Designing a minibinder against a RelE/StbE family toxin

The target was an addiction module toxin of the RelE/StbE family, from Enterobacterales.

Target sequence: MRIEWSREAQEELWSIIDYIDERNPQAARRLHREIEAVVLSLPLNPLMHRLGRVDNTREIVVHPNYLIVYRIIGHIEVLSVIHAKREYP

Starting binder sequence: MSEKAKKAYEKAMAKADALEANPDLSVEEKRKQGVAIMEQFLKDVKDSMSEEGKKSLKENTKIVKSGKKKGKYMLYVFLSIFFTYAAQ

The predicted pose of the binder on its target:
């Protein structure tokens, strides 16, 4: 099962990592590595993560407090990368 | 996971690290070399990427070329995203 990224998710990822990098480069690198590892792992068990707040989505938490929101539509599409405490739809 | 994609990713990341560590390069020179790193990565993994992955890489390369978005971590993030397209 292949992985694709929405344009929105790509922009969210670089914005988050760049923001943290300006303040704590080591933390930015750790978060980026964890997000990459989580995304690469999604094809192994795509249905094991909790249902998202939006219909037809799933969520996985990445330490410390980020969410990866994705859907399964014949492949995996990463829809959003957001801070877990933020409101989203 | 494709070993070809993994080797290409490791090479691209090493080049990105060397680029970022070079204090003698201007912002413009770092941007141009970042584009070259992205273009070389595409060459190395194009047979492993979907058409959607190739389109995404070309679009992100245009973003870097334009200079409209800045941030030293952008190159690392884009390479990582393309690795996730190519590794499957």
């Amino acid at each position: 099962m292949r992985i694709e990224w929405s344009r929105e998710a790509q922009e969210e990822l670089w914005s988050i990592i760049d923001y943290i990098d300006e303040r704590n480069p080591q933390a930015a690198r750790r978060l980026h590595r964890e997000i990459e590892a989580v995304v690469l792992s999604l094809p192994l068990n795509p249905l094991m993560h909790r249902l998202g707040r939006v219909d037809n989505t799933r969520e996985i938490v990445v330490h410390p407090n980020y969410l990866i929101v994705y859907r399964i539509i014949g492949h995996i599409e990463v829809l959003s990368v957001i801070h877990a405490k933020r409101e989203y739809p | 996971m494709s070993e070809k994609a993994k080797k290409a990713y490791e090479k691209a990341m090493a080049k990105a690290d060397a680029l970022e560590a070079n204090p003698d390069l201007s912002v413009e020179e770092k941007r141009k070399q970042g584009v070259a790193i992205m273009e070389q990565f595409l060459k190395d993994v194009k047979d492993s990427m979907s058409e959607e992955g190739k389109k995404s890489l070309k679009e992100n390369t245009k973003i870097v070329k334009s200079g409209k978005k800045k941030g030293k971590y952008m190159l690392y993030v884009f390479l990582s995203i393309f690795f996730t397209y190519a590794a499957q």

Every structure here, and every gain, loss or tie in binding, was computed rather than measured.

Our first candidate was Ile63Arg, and under this change predicted binding was worse. Ile63, in the binder's third helix, had only grazed the target's Arg7. The arginine made a salt bridge to the target's Glu11, but it also brought a positive charge close to Arg7, and the binder's Asn60 lost its hydrogen bond to that residue. The repulsion and the lost bond probably outweighed the new bridge.

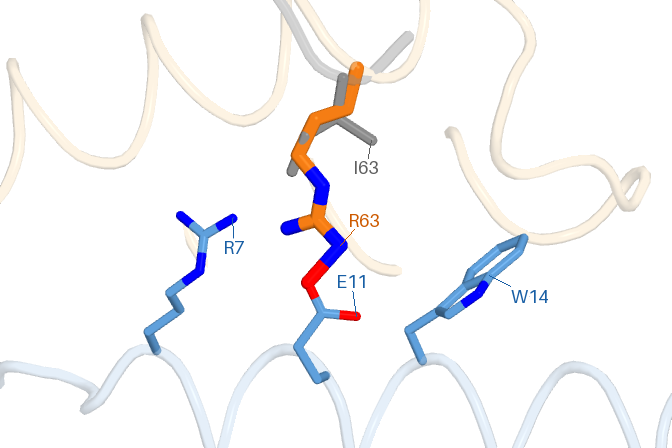
Ile63Arg beside the target's Arg7, Glu11 and Trp14, with the old side chain in gray, the new one in orange and target residues in blue. Throughout, dashed lines are the polar contacts of just the one model drawn; some don't hold up in repeat predictions, and the text doesn't count them.

Next came Lys69Glu with Ser80Thr, and predicted affinity decreased relative to the working design, still our starting sequence. The binder's loop residue Lys69 had rested against the target's Trp14, while glutamate found no lasting partner. In the fourth helix, Ser80 had hydrogen bonded to the target's His32 and Glu36; threonine kept only the bond to His32, though it still touched Glu36. The binder shifted, and we could not separate the effects of the two changes.

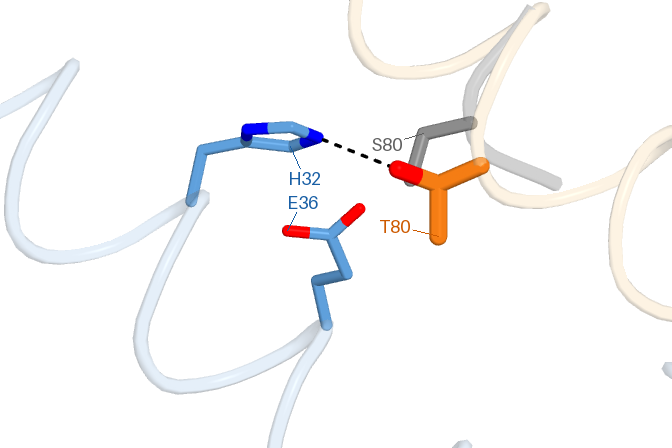
Ser80Thr with the target's His32 and Glu36.

Tyr73Ile with Phe83Ile, both in the fourth helix, left modelled affinity greatly diminished. Tyr73 had lain across the target's Ile17, Asp21, Arg29 and His32, hydrogen bonding to the histidine. As the binder shifted, isoleucine sat against Trp14, Ile17, Asp18 and Asp21 instead. Position 83, meanwhile, left the target's Leu40 for Glu36, a poor partner for a hydrocarbon side chain. The smaller, branched residues may have lacked the reach of the rings, although either change could have done most of the damage.

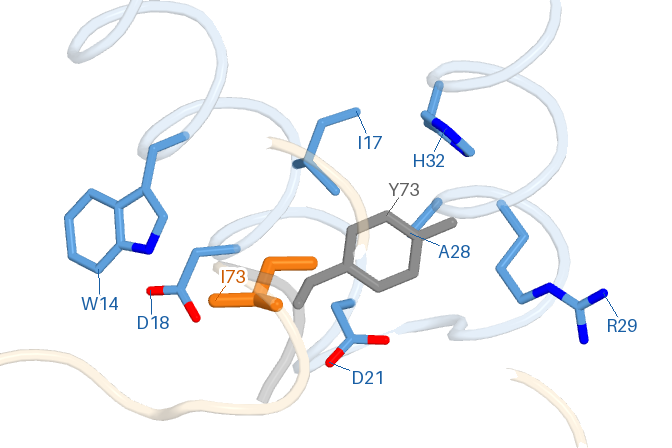
Tyr73Ile among the target's Trp14, Ile17, Asp18, Asp21, Ala28, Arg29 and His32.

For Glu59Asp, the model expected binding to fall sharply. Glu59, in the third helix, had leaned against the target's Arg7. Aspartate carries the same charge on a side chain one carbon shorter, yet it held no stable contact, and the binder settled into a different pose. That suggested that length mattered here, and that negative charge alone was not enough.

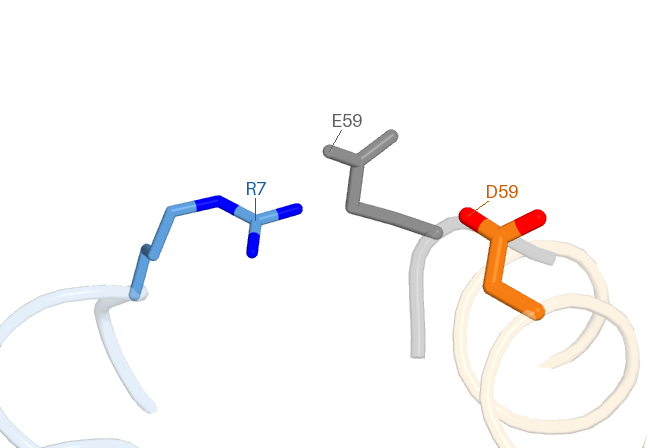
Glu59Asp with the target's Arg7.

Under Asn60Asp, one residue along, computed binding was weaker. Asn60 had hydrogen bonded to both Arg7 and Gln10 of the target, and aspartate traded those bonds for a salt bridge to Arg7. An amide can donate as well as accept hydrogen bonds, whereas a carboxylate only accepts, which may be why asparagine suited this pair of neighbours better.

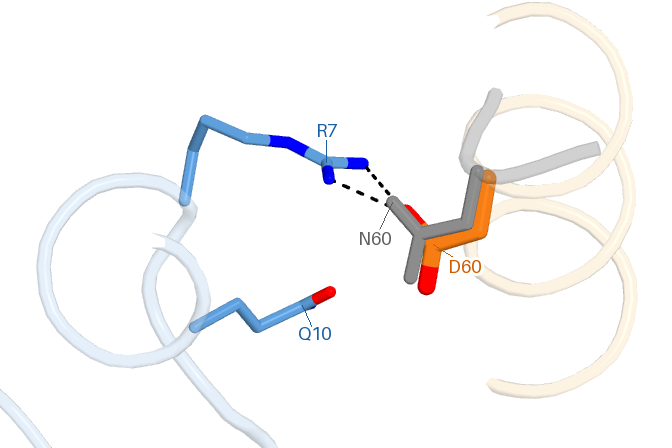
Asn60Asp with the target's Arg7 and Gln10.

Following Lys70His with Thr84Leu, predicted affinity decreased. The binder's Lys70, in a loop, had just brushed the target's Asp18, and histidine lost that touch. Thr84, in the fourth helix, had hydrogen bonded to the target's Trp5 while nestling against Val39 and Leu40. Leucine, which has no hydroxyl, touched Ile3 and Leu40 but gave up the bond. Other contacts came and went, and the bond from the binder's Ser56 to the target's Gln10 was among the losses. The missing hydroxyl was a plausible cause, but it was not tested alone.

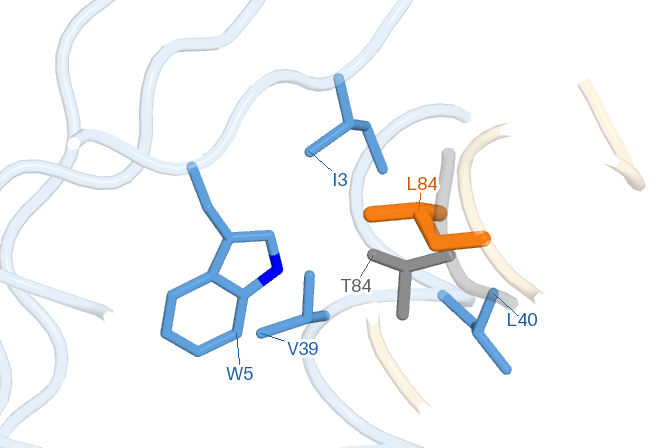
Thr84Leu with the target's Ile3, Trp5, Val39 and Leu40.

The candidate carrying Glu52Gln and Ile81Leu had far lower modelled affinity than the working design. In the third helix, position 52 touched the target's Glu4 before and after. In the fourth, Ile81 had fitted against the target's Trp5, Gln10 and Leu13, and leucine no longer reached Leu13. Since the two residues are isomers, this hinted at a site sensitive to shape, though the glutamine could also have contributed.

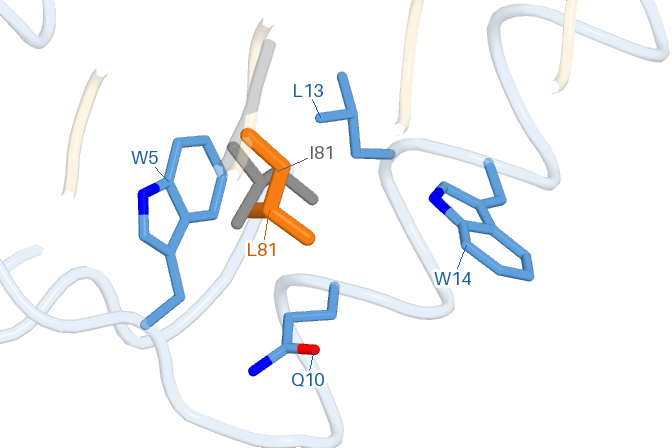
Ile81Leu with the target's Trp5, Gln10, Leu13 and Trp14.

For Ile63Tyr with Ile81Trp, the model expected binding to drop steeply. It could not place the binder reliably, so we had no new contacts to read. Tryptophan may have been too bulky for the space Ile81 had filled by the target's Trp5, Gln10 and Leu13, but the tyrosine, introduced near the target's Arg7, could not be ruled out.

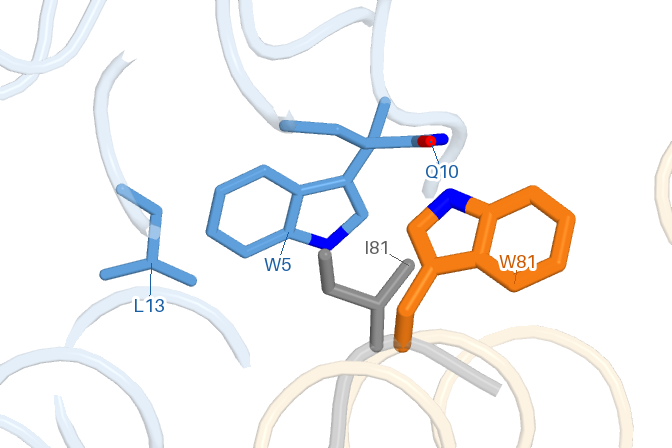
Ile81Trp with the target's Trp5, Gln10 and Leu13.

Under Glu59Asn with Phe83His, predicted binding was much worse. Asparagine, shorter than glutamate and uncharged, only skimmed the target's Arg7. Histidine stayed against the target's Leu40 and added a hydrogen bond to Glu36. The binder's Asn60 lost its bond to the target's Arg7 and bonded to Trp14, while the binder's Tyr9 came away from Glu36. The result fitted a need for length at position 59, without isolating it.

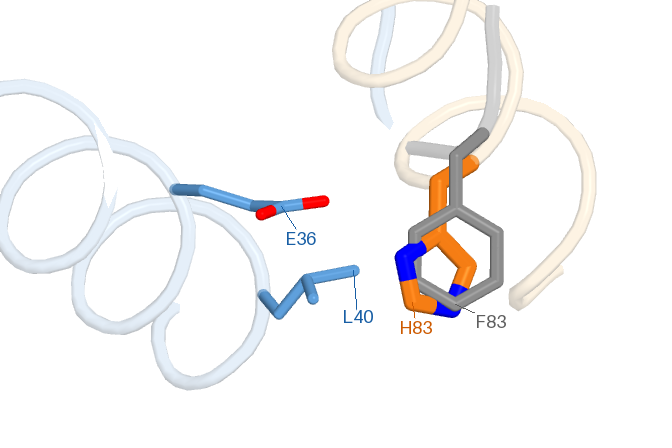
Phe83His with the target's Glu36 and Leu40.

Following Val27Pro with Phe82Leu, predicted affinity increased. Neither position, in the second and fourth helices respectively, was in sustained contact with the target before or after. The binder's Tyr85 picked up a contact with the target's Ile3 as the binder's Gln88 let go of it, which hardly explained the gain. An effect on the binder's own fold was possible. Both changes were carried forward in the new working design.

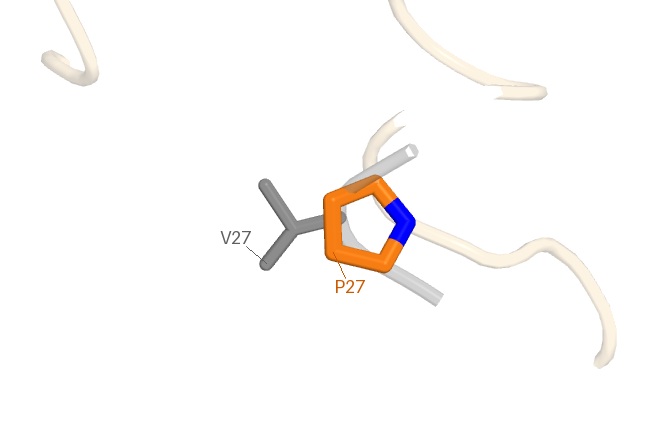
Val27Pro, with no target residue near enough to be drawn.

On that background came Ile63Arg again, and modelled affinity was greatly diminished. As before, a residue that had scarcely met the target's Arg7 gave way to one that bridged to Glu11 and set like charges side by side. The binder's Asn60 again lost its bond to Arg7, and this time its Tyr73 also lost the bond to the target's His32. The repeat strengthened the case against a positive charge here.

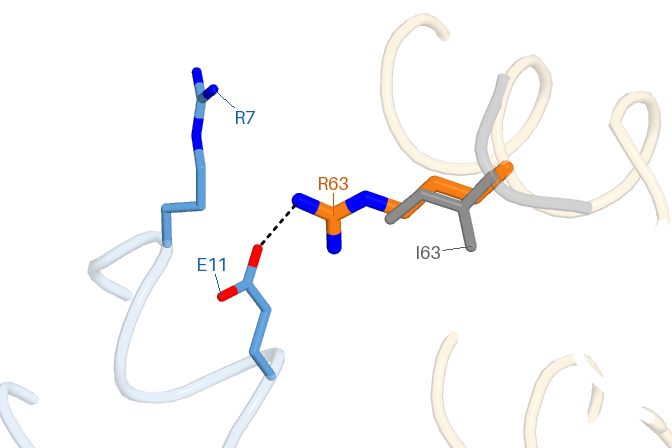
Ile63Arg with the target's Arg7 and Glu11.

For Lys69Ile, the model expected binding to fall. Isoleucine still lay against the target's Trp14, and the backbone of the binder's Gly71 gained a hydrogen bond to the target's Asp18. Farther off, the binder's Thr84 and Tyr85 lost touch with the target's Val39 and Ile3, respectively. Covering Trp14 was apparently not enough; lysine's flexibility or charge may have suited this loop, near an acidic stretch of the target.

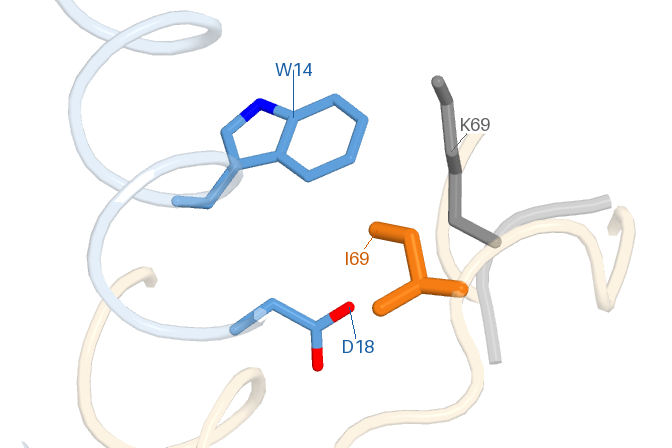
Lys69Ile with the target's Trp14 and Asp18.

Under Met1Ser, predicted binding was essentially unaffected. The methionine at the binder's tip had touched the target's Leu40, and the small, polar serine did not. That contact seemed dispensable, perhaps because the binder's Phe83 and Thr84 also covered Leu40. The working design kept its methionine.

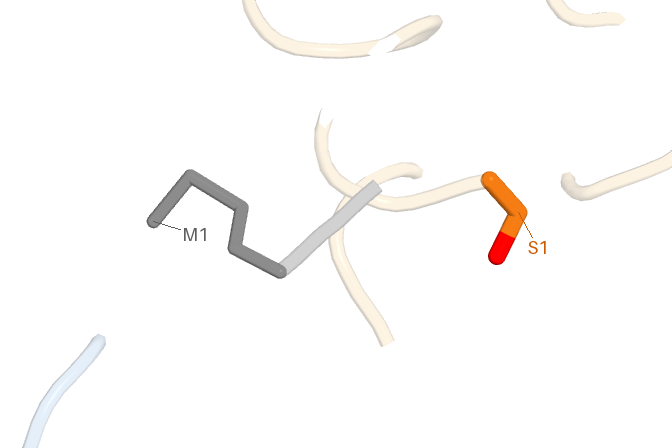
Met1Ser, with the old binder laid onto the new pose and no target residue close enough to be drawn.

Following Val77Tyr, computed affinity decreased markedly. Val77, in the fourth helix, had sat against a hydrophobic patch formed by the target's Leu13, Trp14 and Ile17. Tyrosine hydrogen bonded to the backbone of the target's Gln10 but lost Ile17. The binder's Asn60, Ile81 and Thr84 also parted from the target's Gln10, Leu13 and Val39, respectively. The large ring probably kept the helix from seating closely, and new salt bridges elsewhere did not make up for it.

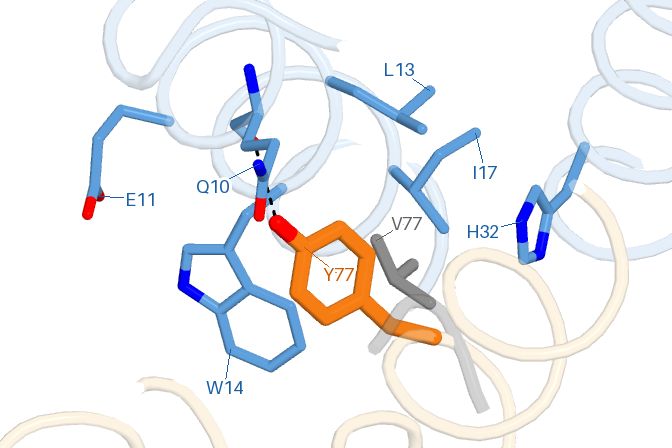
Val77Tyr among the target's Gln10, Glu11, Leu13, Trp14, Ile17 and His32.

Ser56Asn improved modelled affinity over the working design. In the third helix, serine had hydrogen bonded to the target's Gln10, and asparagine did too. The longer amide may have made that bond with better geometry, though the contacts alone did not settle it. The binder's Tyr73 gained a contact with the target's Ala28 and lost its bond to His32, and the binder's Tyr85 left the target's Ile3. This candidate became the working design.

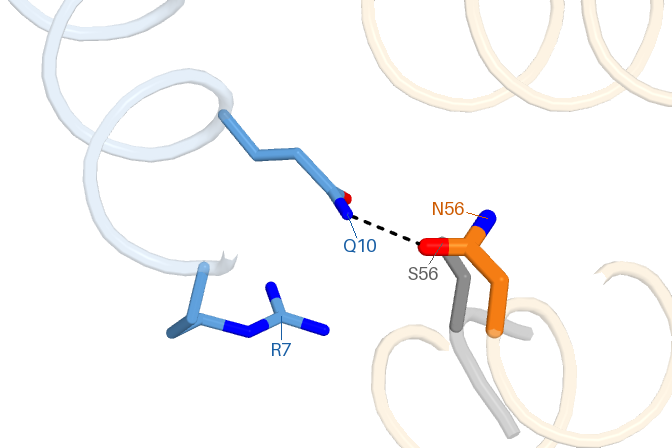
Ser56Asn with the target's Arg7 and Gln10.

For Lys72Arg, the model expected binding to hold about level. In the working design, this loop lysine made only glancing contact with the target's Asp21 and Pro25. Arginine formed a salt bridge to Asp21, and another appeared between the binder's Asp17 and the target's Arg29. Such pairs may gain little when water competes for their charges. The change was not kept.

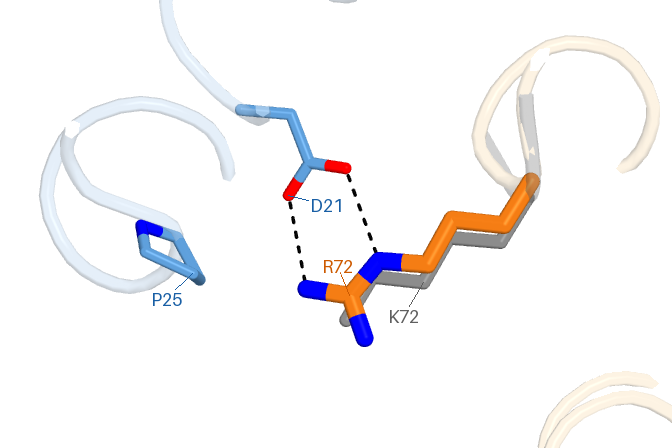
Lys72Arg with the target's Asp21 and Pro25.

The best design overall therefore carried Val27Pro, Ser56Asn and Phe82Leu. Its predicted binding was far better than that of the starting binder, and its interface was modelled with confidence.

Final binder sequence: MSEKAKKAYEKAMAKADALEANPDLSPEEKRKQGVAIMEQFLKDVKDSMSEEGKKNLKENTKIVKSGKKKGKYMLYVFLSILFTYAAQ

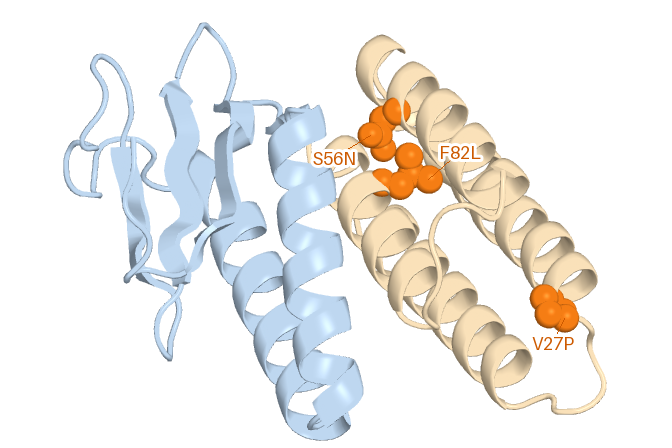
The whole final complex, with the target in pale blue, the binder in pale orange and the side chains that differ from the start as orange spheres.

So what did this target want? The predictions favored a closely fitted fourth helix, with compact, branched residues, Val77 and Ile81, over the target's Trp5, Leu13, Trp14 and Ile17. Around them, the best design kept the rings of Tyr73, Phe83 and Tyr85, and the small hydroxyl residues Ser80, bonded to the target's His32 and Glu36, and Thr84, bonded to its Trp5. Of these positions only 77 was changed alone, so the other preferences were less certain.

Facing the target's Arg7 and Gln10, the predictions favored neutral amides at binder positions 56 and 60 and the full length of glutamate at 59. They also favored lysine at 69, beside the target's Trp14. Positions 1 and 72 tolerated the changes tried, while proline at 27 and leucine at 82 helped as a pair without directly engaging the target. The things to avoid were arginine at 63, aspartate at 59 or 60, and a bulky ring at 77 or, more tentatively, 81. Extra salt bridges did not improve predicted binding, and candidates that gained one while disturbing the hydrogen bonds of Asn60 fared worse.